Student: What stands out at this site on the target, a glycoside hydrolase family 125 protein from an unclassified Tardiphaga?

Tutor: A leucine on one of its helices, where the first and third helices of our 91-residue minibinder converge. Every structure here, and every gain, loss or tie, is a computational estimate rather than a measurement.

Student: The target sequence is MTIAPMEVTLAGNVVSLEMTSKSMMRVSEYFGGLIPANSALLSVDLQAMRKILASGLNKPLSDDDGLEAAIYETGVIDVQKYLIDYLDKLVTGGRGSPKPAVK

The starting binder is SVADLTPAEKEINAYVVENMRRVVHMFIGLIKDEVERLEKSGKDPKKLRLEKEIYKRLKELEKLIDEGEKTFKELMKPMNKIDGLSIEANQ

Computed backbone of the complex, before any changes:
């Protein structure tokens, strides 16, 4: 069963982050597991955000991939927010976890 | 300590700690299922031992989060230990 990609904004463009076991495995390989991936993302680690985006976009990670600049242009906190949702949905098979209530 | 934060710092801290709570809660469930699977199979005792330790430490971290006394920075210390165990378990 194929789960629809997650559509997000990156540098003013709508892009699709793959919702597949392969993209989850790419994330896991970059971080040594999904727990450390989430931990790095919670810390607003720019390199972690690059790795997760590259995995979702199925792009090679390289010094000239333009992802760091694209994250800056989009807004670091805005990118962090949707990547938290992305990892949550990847780990739960597309369902996601309930979001915390914020007032 | 949360008590030492300014009101603005408390607001930011509460947001990031609540994101940590969501992540911790999710992995408690997933790790519990993985521990049960590994116990039934009996094939990988090293991984089972590590996953049990991860589960124990996730539960302890959840309790620390619930107590509400520690900042995100302070909570990252036990989280980093859990990260290291997870990396070892996936080798």
């Amino acid at each position: 069963m194929t789960i629809a990609p997650m559509e997000v904004t990156l540098a003013g463009n709508v892009v699709s982050l793959e919702m597949t076991s392969k993209s989850m495995m790419r994330v896991s390989e970059y971080f040594g597991g999904l727990i450390p991936a989430n931990s790095a993302l919670l810390s607003v680690d720019l390199q972690a955000m690059r790795k997760i985006l590259a995995s979702g976009l199925n792009k090679p990670l390289s010094d000239d991939d333009g992802l760091e600049a694209a994250i800056y242009e989009t807004g670091v906190i805005d990118v962090q927010k949707y990547l938290i949702d992305y990892l949550d949905k990847l780990v739960t098979g597309g369902r996601g976890s309930p979001k915390p209530a914020v007032k | 300590s949360v008590a030492d934060l300014t009101p603005a710092e408390k607001e930011i801290n509460a947001y990031v700690v609540e994101n940590m709570r969501r992540v911790v809660h999710m992995f408690i469930g997933l790790i519990k299922d993985e521990v049960e699977r590994l116990e039934k199979s009996g094939k990988d005792p090293k991984k089972l031992r590590l996953e049990k330790e991860i589960y124990k430490r996730l539960k302890e971290l959840e309790k620390l989060i619930d107590e509400g006394e520690k900042t995100f920075k302070e909570l990252m210390k036990p989280m980093n230990k859990i990260d290291g165990l997870s990396i070892e378990a996936n080798q």

So that leucine is the target's L42. I'll compare each variant with the parent sequence, the best so far, and all mutations are in the binder. A8, in helix 1, has no lasting target contact. If we make A8→G, do we lose affinity?

Tutor: No, we gain predicted affinity, and G8 is carried forward. It makes no lasting contact either, and the binder's M26 leaves the target's D88, so the contacts don't explain the gain.

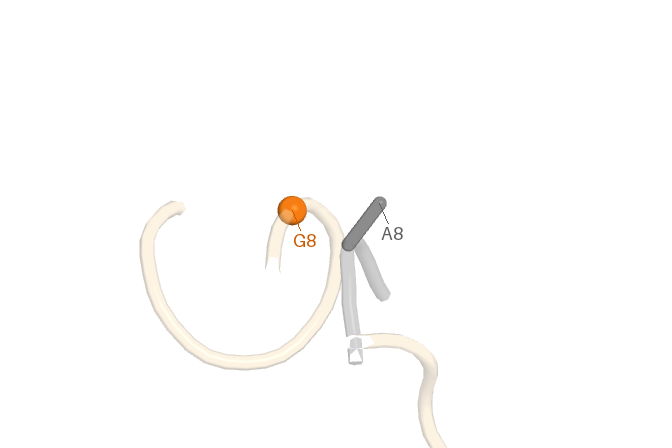
A8→G, with no target residue near enough to draw; close-ups show old side chains gray, new ones orange and target residues blue. Here and below, any dashes link polar atoms that lie close in one sampled model; some don't hold up in repeat predictions, and the text doesn't count them.

Student: Y15 rests on the target's K81, F27 on its L34 and I35, and I82 grazes I35. Do Y15→S, F27→L and I82→V make a better or worse binder?

Tutor: A far worse one by prediction, with no reliable pose. All three side chains shrink, plausibly giving up nonpolar packing, but none can be singled out.

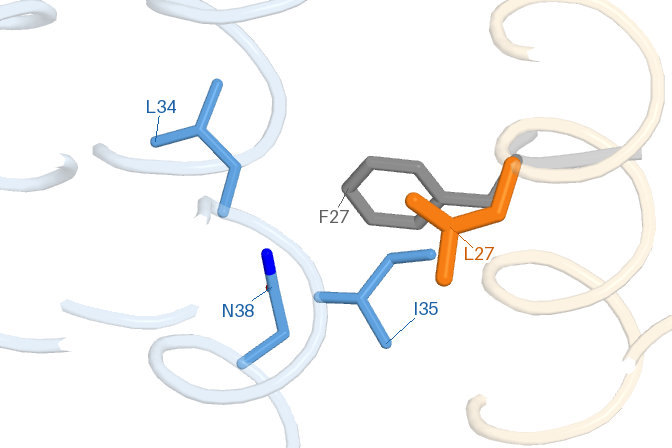
F27→L, overlaid on the parent's pose, with target L34, I35 and N38.

Student: H25 in helix 1, and E62 and D66 in helix 2, have no persistent target contacts. Predict the effect of H25→F, E62→F and D66→N on complex formation.

Tutor: It is predicted to be favored, and this becomes the parent sequence. F25 meets the target's K99 and P100, F62 meets P100, and N66 meets K103. The binder's R21 gains a hydrogen bond to the A101 backbone, while M26 reaches D88 and S97. Aromatic rings suit proline's nonpolar ring, so they may hold this target loop, though the credit is shared.

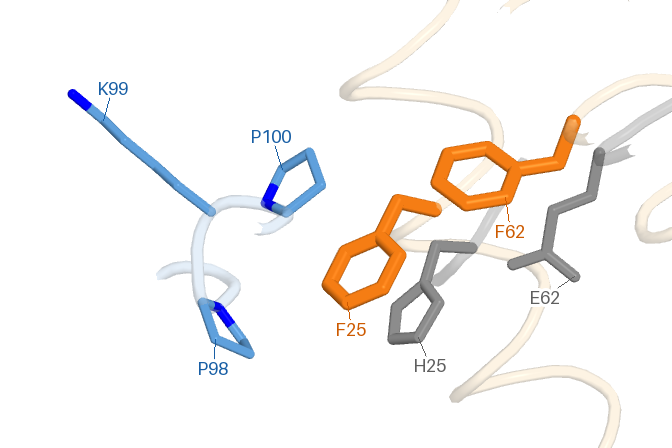
H25→F and E62→F with target P98, K99 and P100.

Student: L30 touches the target's V91, I31 its I35, and E67 nothing consistently. What do L30→Y, I31→M and E67→W do to the strength of the complex?

Tutor: They weaken it, in the prediction. Y30 keeps V91, but M31 only skims I35, and W67 finds no partner. The binder's S86 gains target P36, while F25 loses K99. Methionine may fit I35 less snugly than branched isoleucine, but that isn't tested alone.

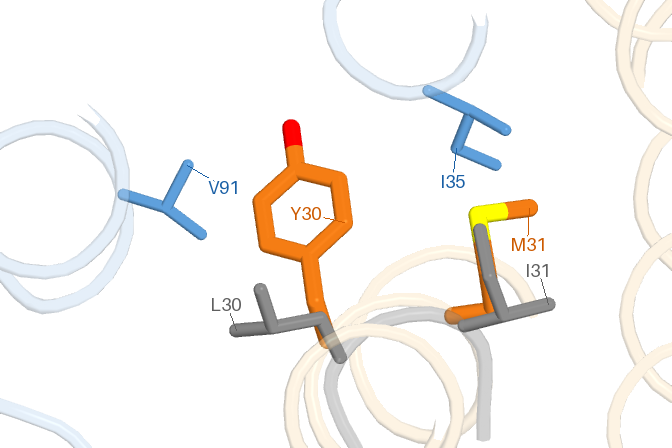
L30→Y and I31→M with target I35 and V91.

Student: R22 lies on the target's P100, near the like-charged K99; N66 touches K103, and I82 touches I35. Do R22→M, N66→W and I82→L leave the target bound more firmly?

Tutor: No, much less firmly as modelled, without a trustworthy pose. Any relief of charge repulsion seems outweighed, perhaps by tryptophan's bulk or the altered branching at 82.

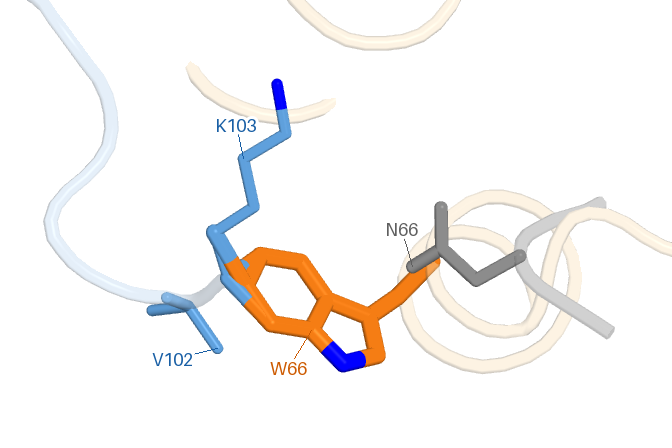
N66→W with target V102 and K103.

Student: Y15 hydrogen-bonds to the target's Q80 and leans on K81. If we make Y15→L, do we lose affinity?

Tutor: Yes, predicted affinity falls. L15 holds no steady contact, and the binder's I82 loses I35. Tyrosine probably suits this spot because its ring lies along the lysine while its hydroxyl reaches the glutamine.

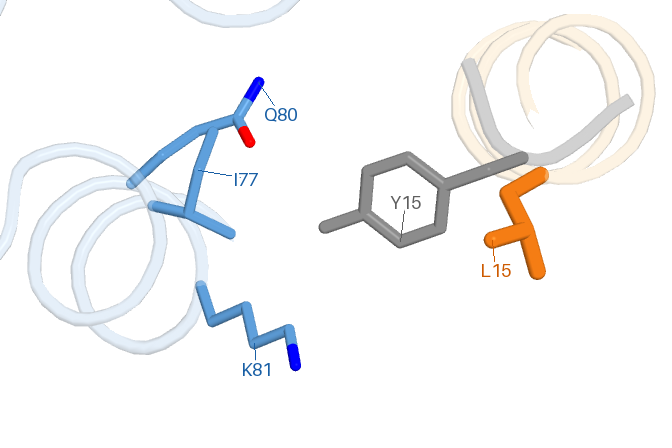
Y15→L with target I77, Q80 and K81.

Student: In helix 3, F72 covers the target's L42 and S43, M76 brushes S39 and S43, and N90 hydrogen-bonds to the G32 backbone. Better or worse with F72→L, M76→H and N90→D?

Tutor: Much worse, computationally; no dependable complex emerges. Leucine may cover L42 less well, and aspartate cannot donate a hydrogen bond as asparagine can, though the causes aren't separable.

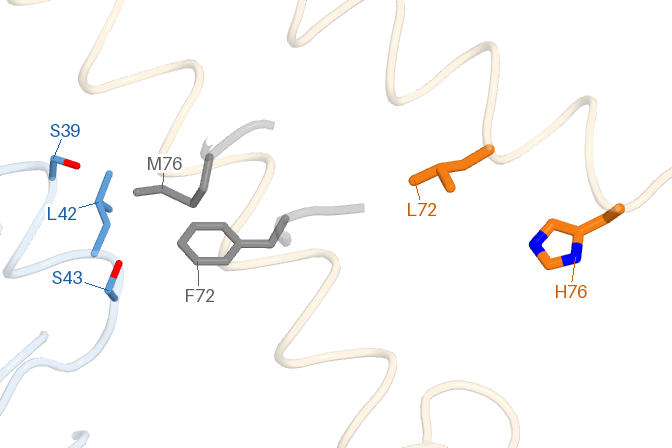
F72→L and M76→H, overlaid on the parent's pose, with target S39, L42 and S43.

Student: V16 has no regular target contact, and M20 sits against the target's L42. How do V16→Q and M20→L affect complex formation?

Tutor: They are predicted to favor it, and both join the parent sequence. L20 stays on L42, which the binder's N19 now touches too, and M76 replaces M79 against the target's S39. Q16 stays clear of the target. Leucine may pack more neatly, or glutamine may suit the helix better than valine.

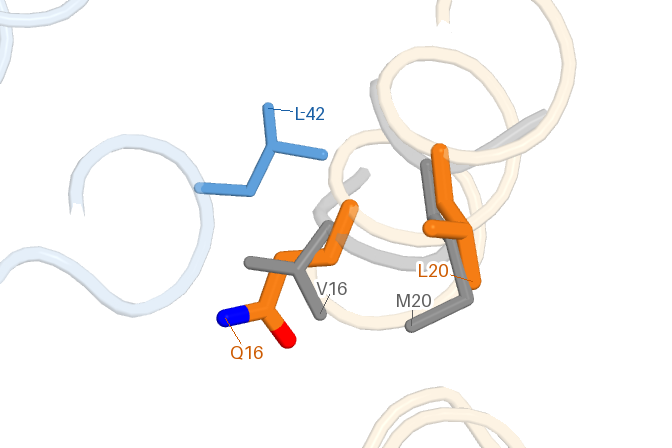
M20→L and V16→Q with target L42.

Student: Y15 still meets the target's Q80 and K81, and M26 spans its D88, V91 and S97. What do Y15→W and M26→H do to the complex?

Tutor: The modelled complex weakens. W15 touches I77 and K81 but lacks the Q80 hydrogen bond. H26 hydrogen-bonds to D88 and touches V91, T92 and S97, while the binder's N19 loses L42 and N66 loses K103. Losing tyrosine's hydroxyl would fit the Y15→L result, though histidine may contribute.

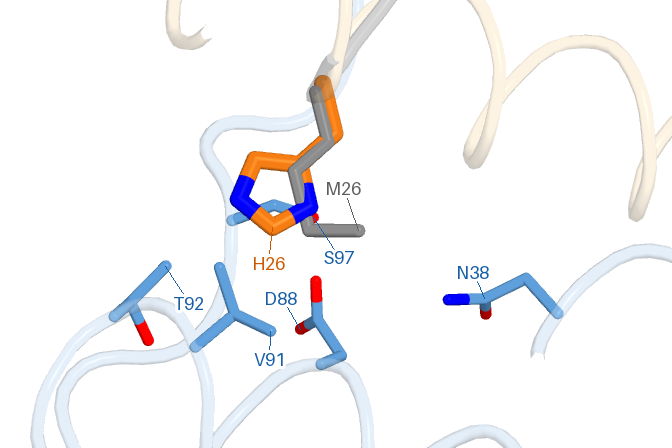
M26→H with target N38, D88, V91, T92 and S97.

Student: L20 contacts the target's L42, R22 is near its K99, and V23 nestles against N38 and L42. Is the target held more firmly with L20→V, R22→E and V23→L?

Tutor: No, far less firmly by prediction, and the pose is uncertain. Glutamate ought to complement K99, so I suspect the reshaped packing around L42.

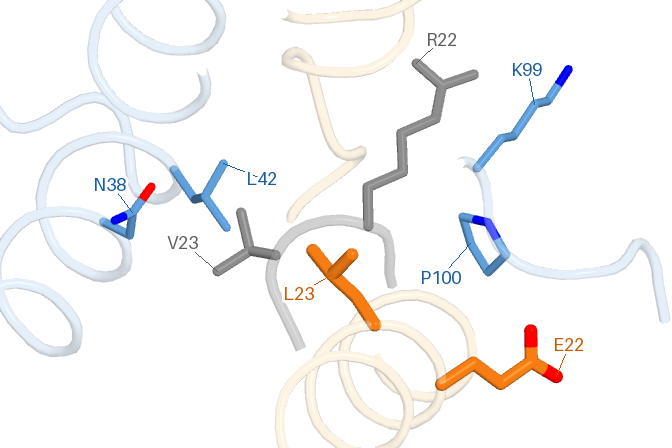
V23→L and R22→E, overlaid on the parent's pose, with target N38, L42, K99 and P100.

Student: N19 touches the target's L42 and I84. R21 and F62 both touch its P100, and R21 bonds to the A101 backbone. Do we lose affinity with N19→F, R21→L and F62→V?

Tutor: Yes, predicted affinity falls sharply, leaving no credible pose. Leucine's side chain cannot hydrogen-bond and valine offers proline less surface, so the loop may slip; F19 might also crowd its neighbors.

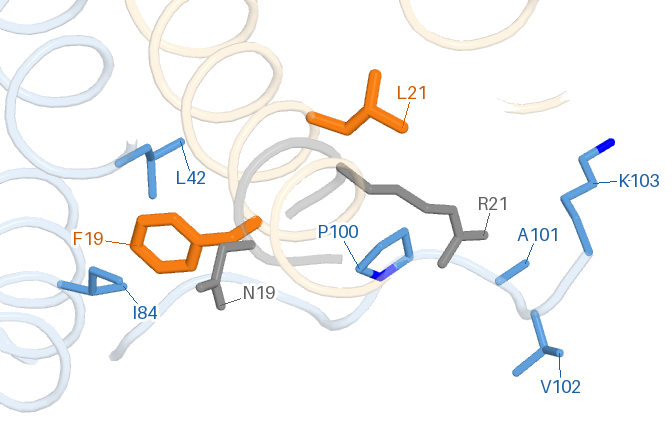
N19→F and R21→L, overlaid on the parent's pose, with target L42, I84 and P100 through K103.

Student: F27 lies across the target's L34, I35 and N38, L30 on V91, and S86 on I35. Do F27→Q, L30→Y and S86→I make a better or worse binder?

Tutor: A far worse one, as predicted, with no convincing placement. An earlier variant with Y30 kept its pose, which points toward the other mutations. Polar glutamine seems a poor match for L34 and I35.

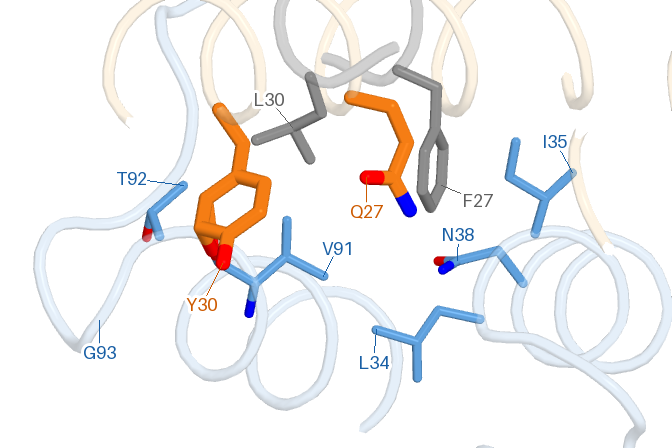
F27→Q and L30→Y with target L34, I35, N38, V91 and T92.

Student: R21 engages the target's P100 and A101, N66 its K103, and F72 its L42. What do you predict for complex formation with R21→H, N66→E and F72→L?

Tutor: It is predicted to be strongly disfavored, with the arrangement unresolved. Histidine lacks arginine's reach, and F72→L again accompanies a large loss, though never alone. Any attraction between E66 and K103 appears insufficient.

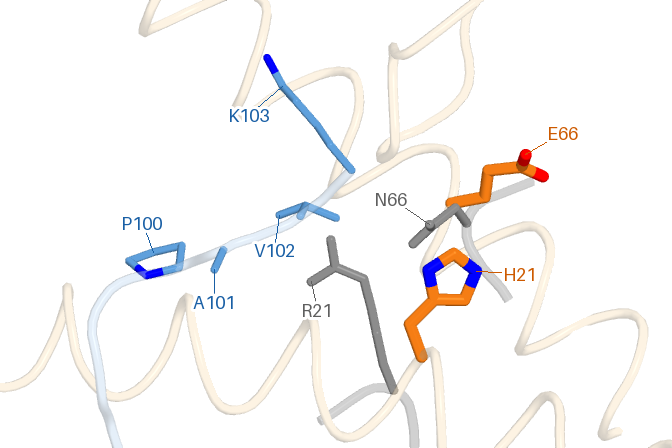
R21→H and N66→E with target P100, A101, V102 and K103.

Student: V23 sits against the target's N38 and L42, while M79 only brushes I35 and S39. What do V23→Y and M79→K do to the complex?

Tutor: They greatly weaken it in the model, and no pose is reliable. Tyrosine is probably too large for valine's space, although the new charge at 79 could also hurt.

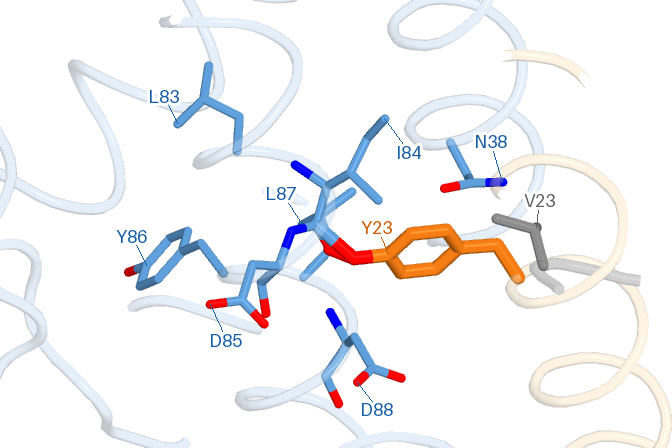
V23→Y with target N38 and L83 through D88.

Student: L20 meets the target's L42, R21 its P100 and A101, and R22 neighbors K99. Do L20→S, R21→Y and R22→W hold the target more firmly?

Tutor: No, the predicted hold is far looser, with no well-defined pose. Serine may be too short for L42, and two large rings may disturb the target's loop.

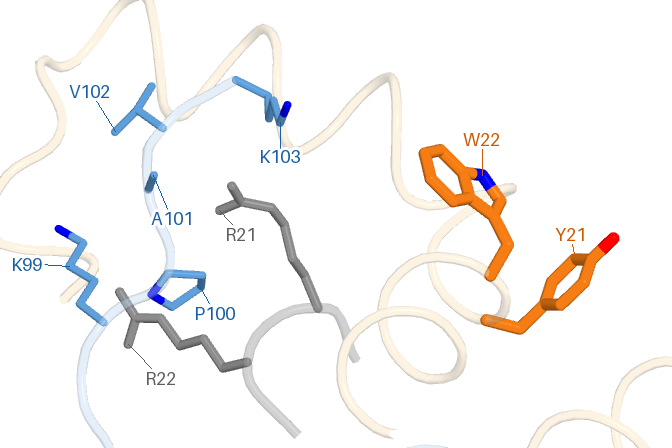
R21→Y and R22→W, overlaid on the parent's pose, with target K99 through K103.

Student: V23 touches the target's N38 and L42; D83 touches P36 and hydrogen-bonds to S39; I87 covers G32 and P36. Do V23→A, D83→S and I87→E cost affinity?

Tutor: Yes, predicted affinity drops. S83 preserves aspartate's contacts, but A23 hardly reaches its partners and E87 keeps only P36. The binder's N19 loses L42, while M79 and N80 pick up the target's S39. Thinner nonpolar packing is a plausible cause.

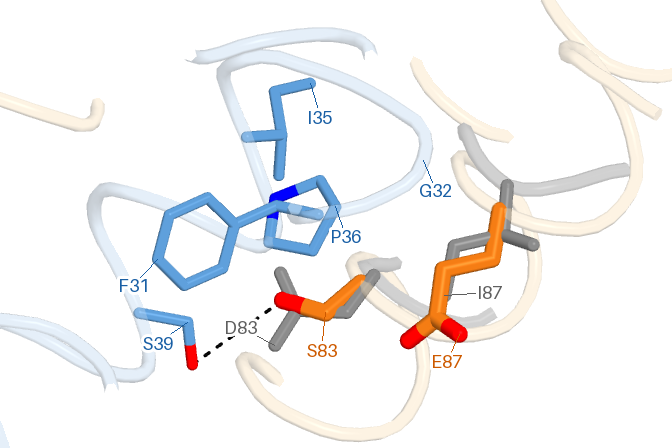
D83→S and I87→E with target F31, G32, I35, P36 and S39.

Student: M26 rests on the target's D88, V91 and S97. Does M26→K give a better or worse binder?

Tutor: Neither; it is predicted to stay comparable, so M26 remains. K26 forms a salt bridge with D88 but gives up methionine's packing, and the binder's R21, F62 and N66 lose packing on the target loop. The trade seems to cancel out.

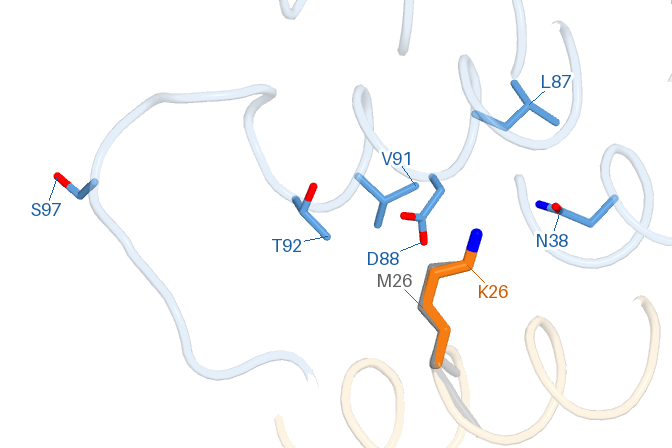
M26→K with target N38, L87, D88, V91, T92 and S97.

Student: L20 lies against the target's L42. What does L20→Q mean for complex formation?

Tutor: It is predicted to be essentially unaffected, and L20 remains. Q20 still touches L42; the binder's N19 loses that contact and M79 gains S39. Methionine, leucine and glutamine all reach L42, suggesting length matters more here than being strictly nonpolar.

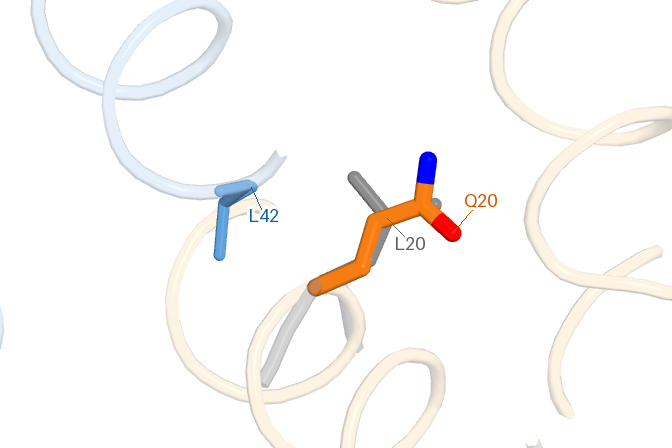
L20→Q with target L42.

Student: Which design comes out best overall?

Tutor: The one carrying A8→G, V16→Q, M20→L, H25→F, E62→F and D66→N. It is predicted to bind far better than the start, with a confidently modelled interface.

Its sequence is SVADLTPGEKEINAYQVENLRRVVFMFIGLIKDEVERLEKSGKDPKKLRLEKEIYKRLKELFKLINEGEKTFKELMKPMNKIDGLSIEANQ

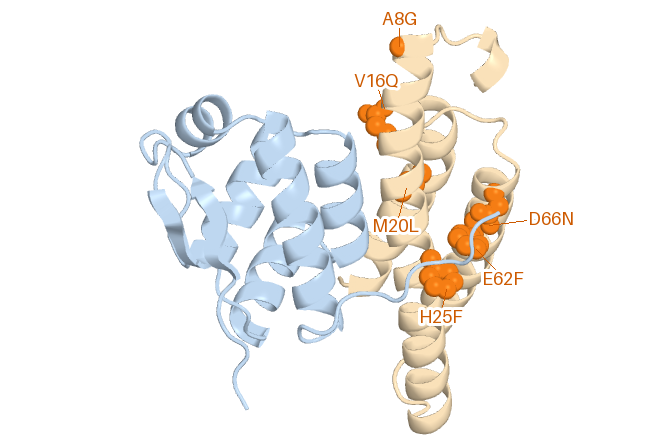
The final complex, with the target pale blue, the binder pale orange and side chains changed from the start as orange spheres.

Student: So what does this target want from a binder?

Tutor: The predictions favor nonpolar cover along its L34 to L42 stretch: the binder's F27, I31 and I87 around the target's I35 and P36, and a compact V23, aromatic F72 and leucine or glutamine at 20 against L42. The binder's D83 and N90 add hydrogen bonds to S39 and the G32 backbone. They favor tyrosine at 15 for the target's Q80 and K81, and methionine or lysine at 26 facing D88. At the target's P100 loop, they favor aromatic rings at 25 and 62, with R21 bonding to the backbone.

They disfavor replacing Y15 with leucine and, less certainly because those mutations come in groups, resizing V23, shrinking F27 or F72, removing R21, or adding charge at 87. A new salt bridge brings no predicted gain where it costs packing.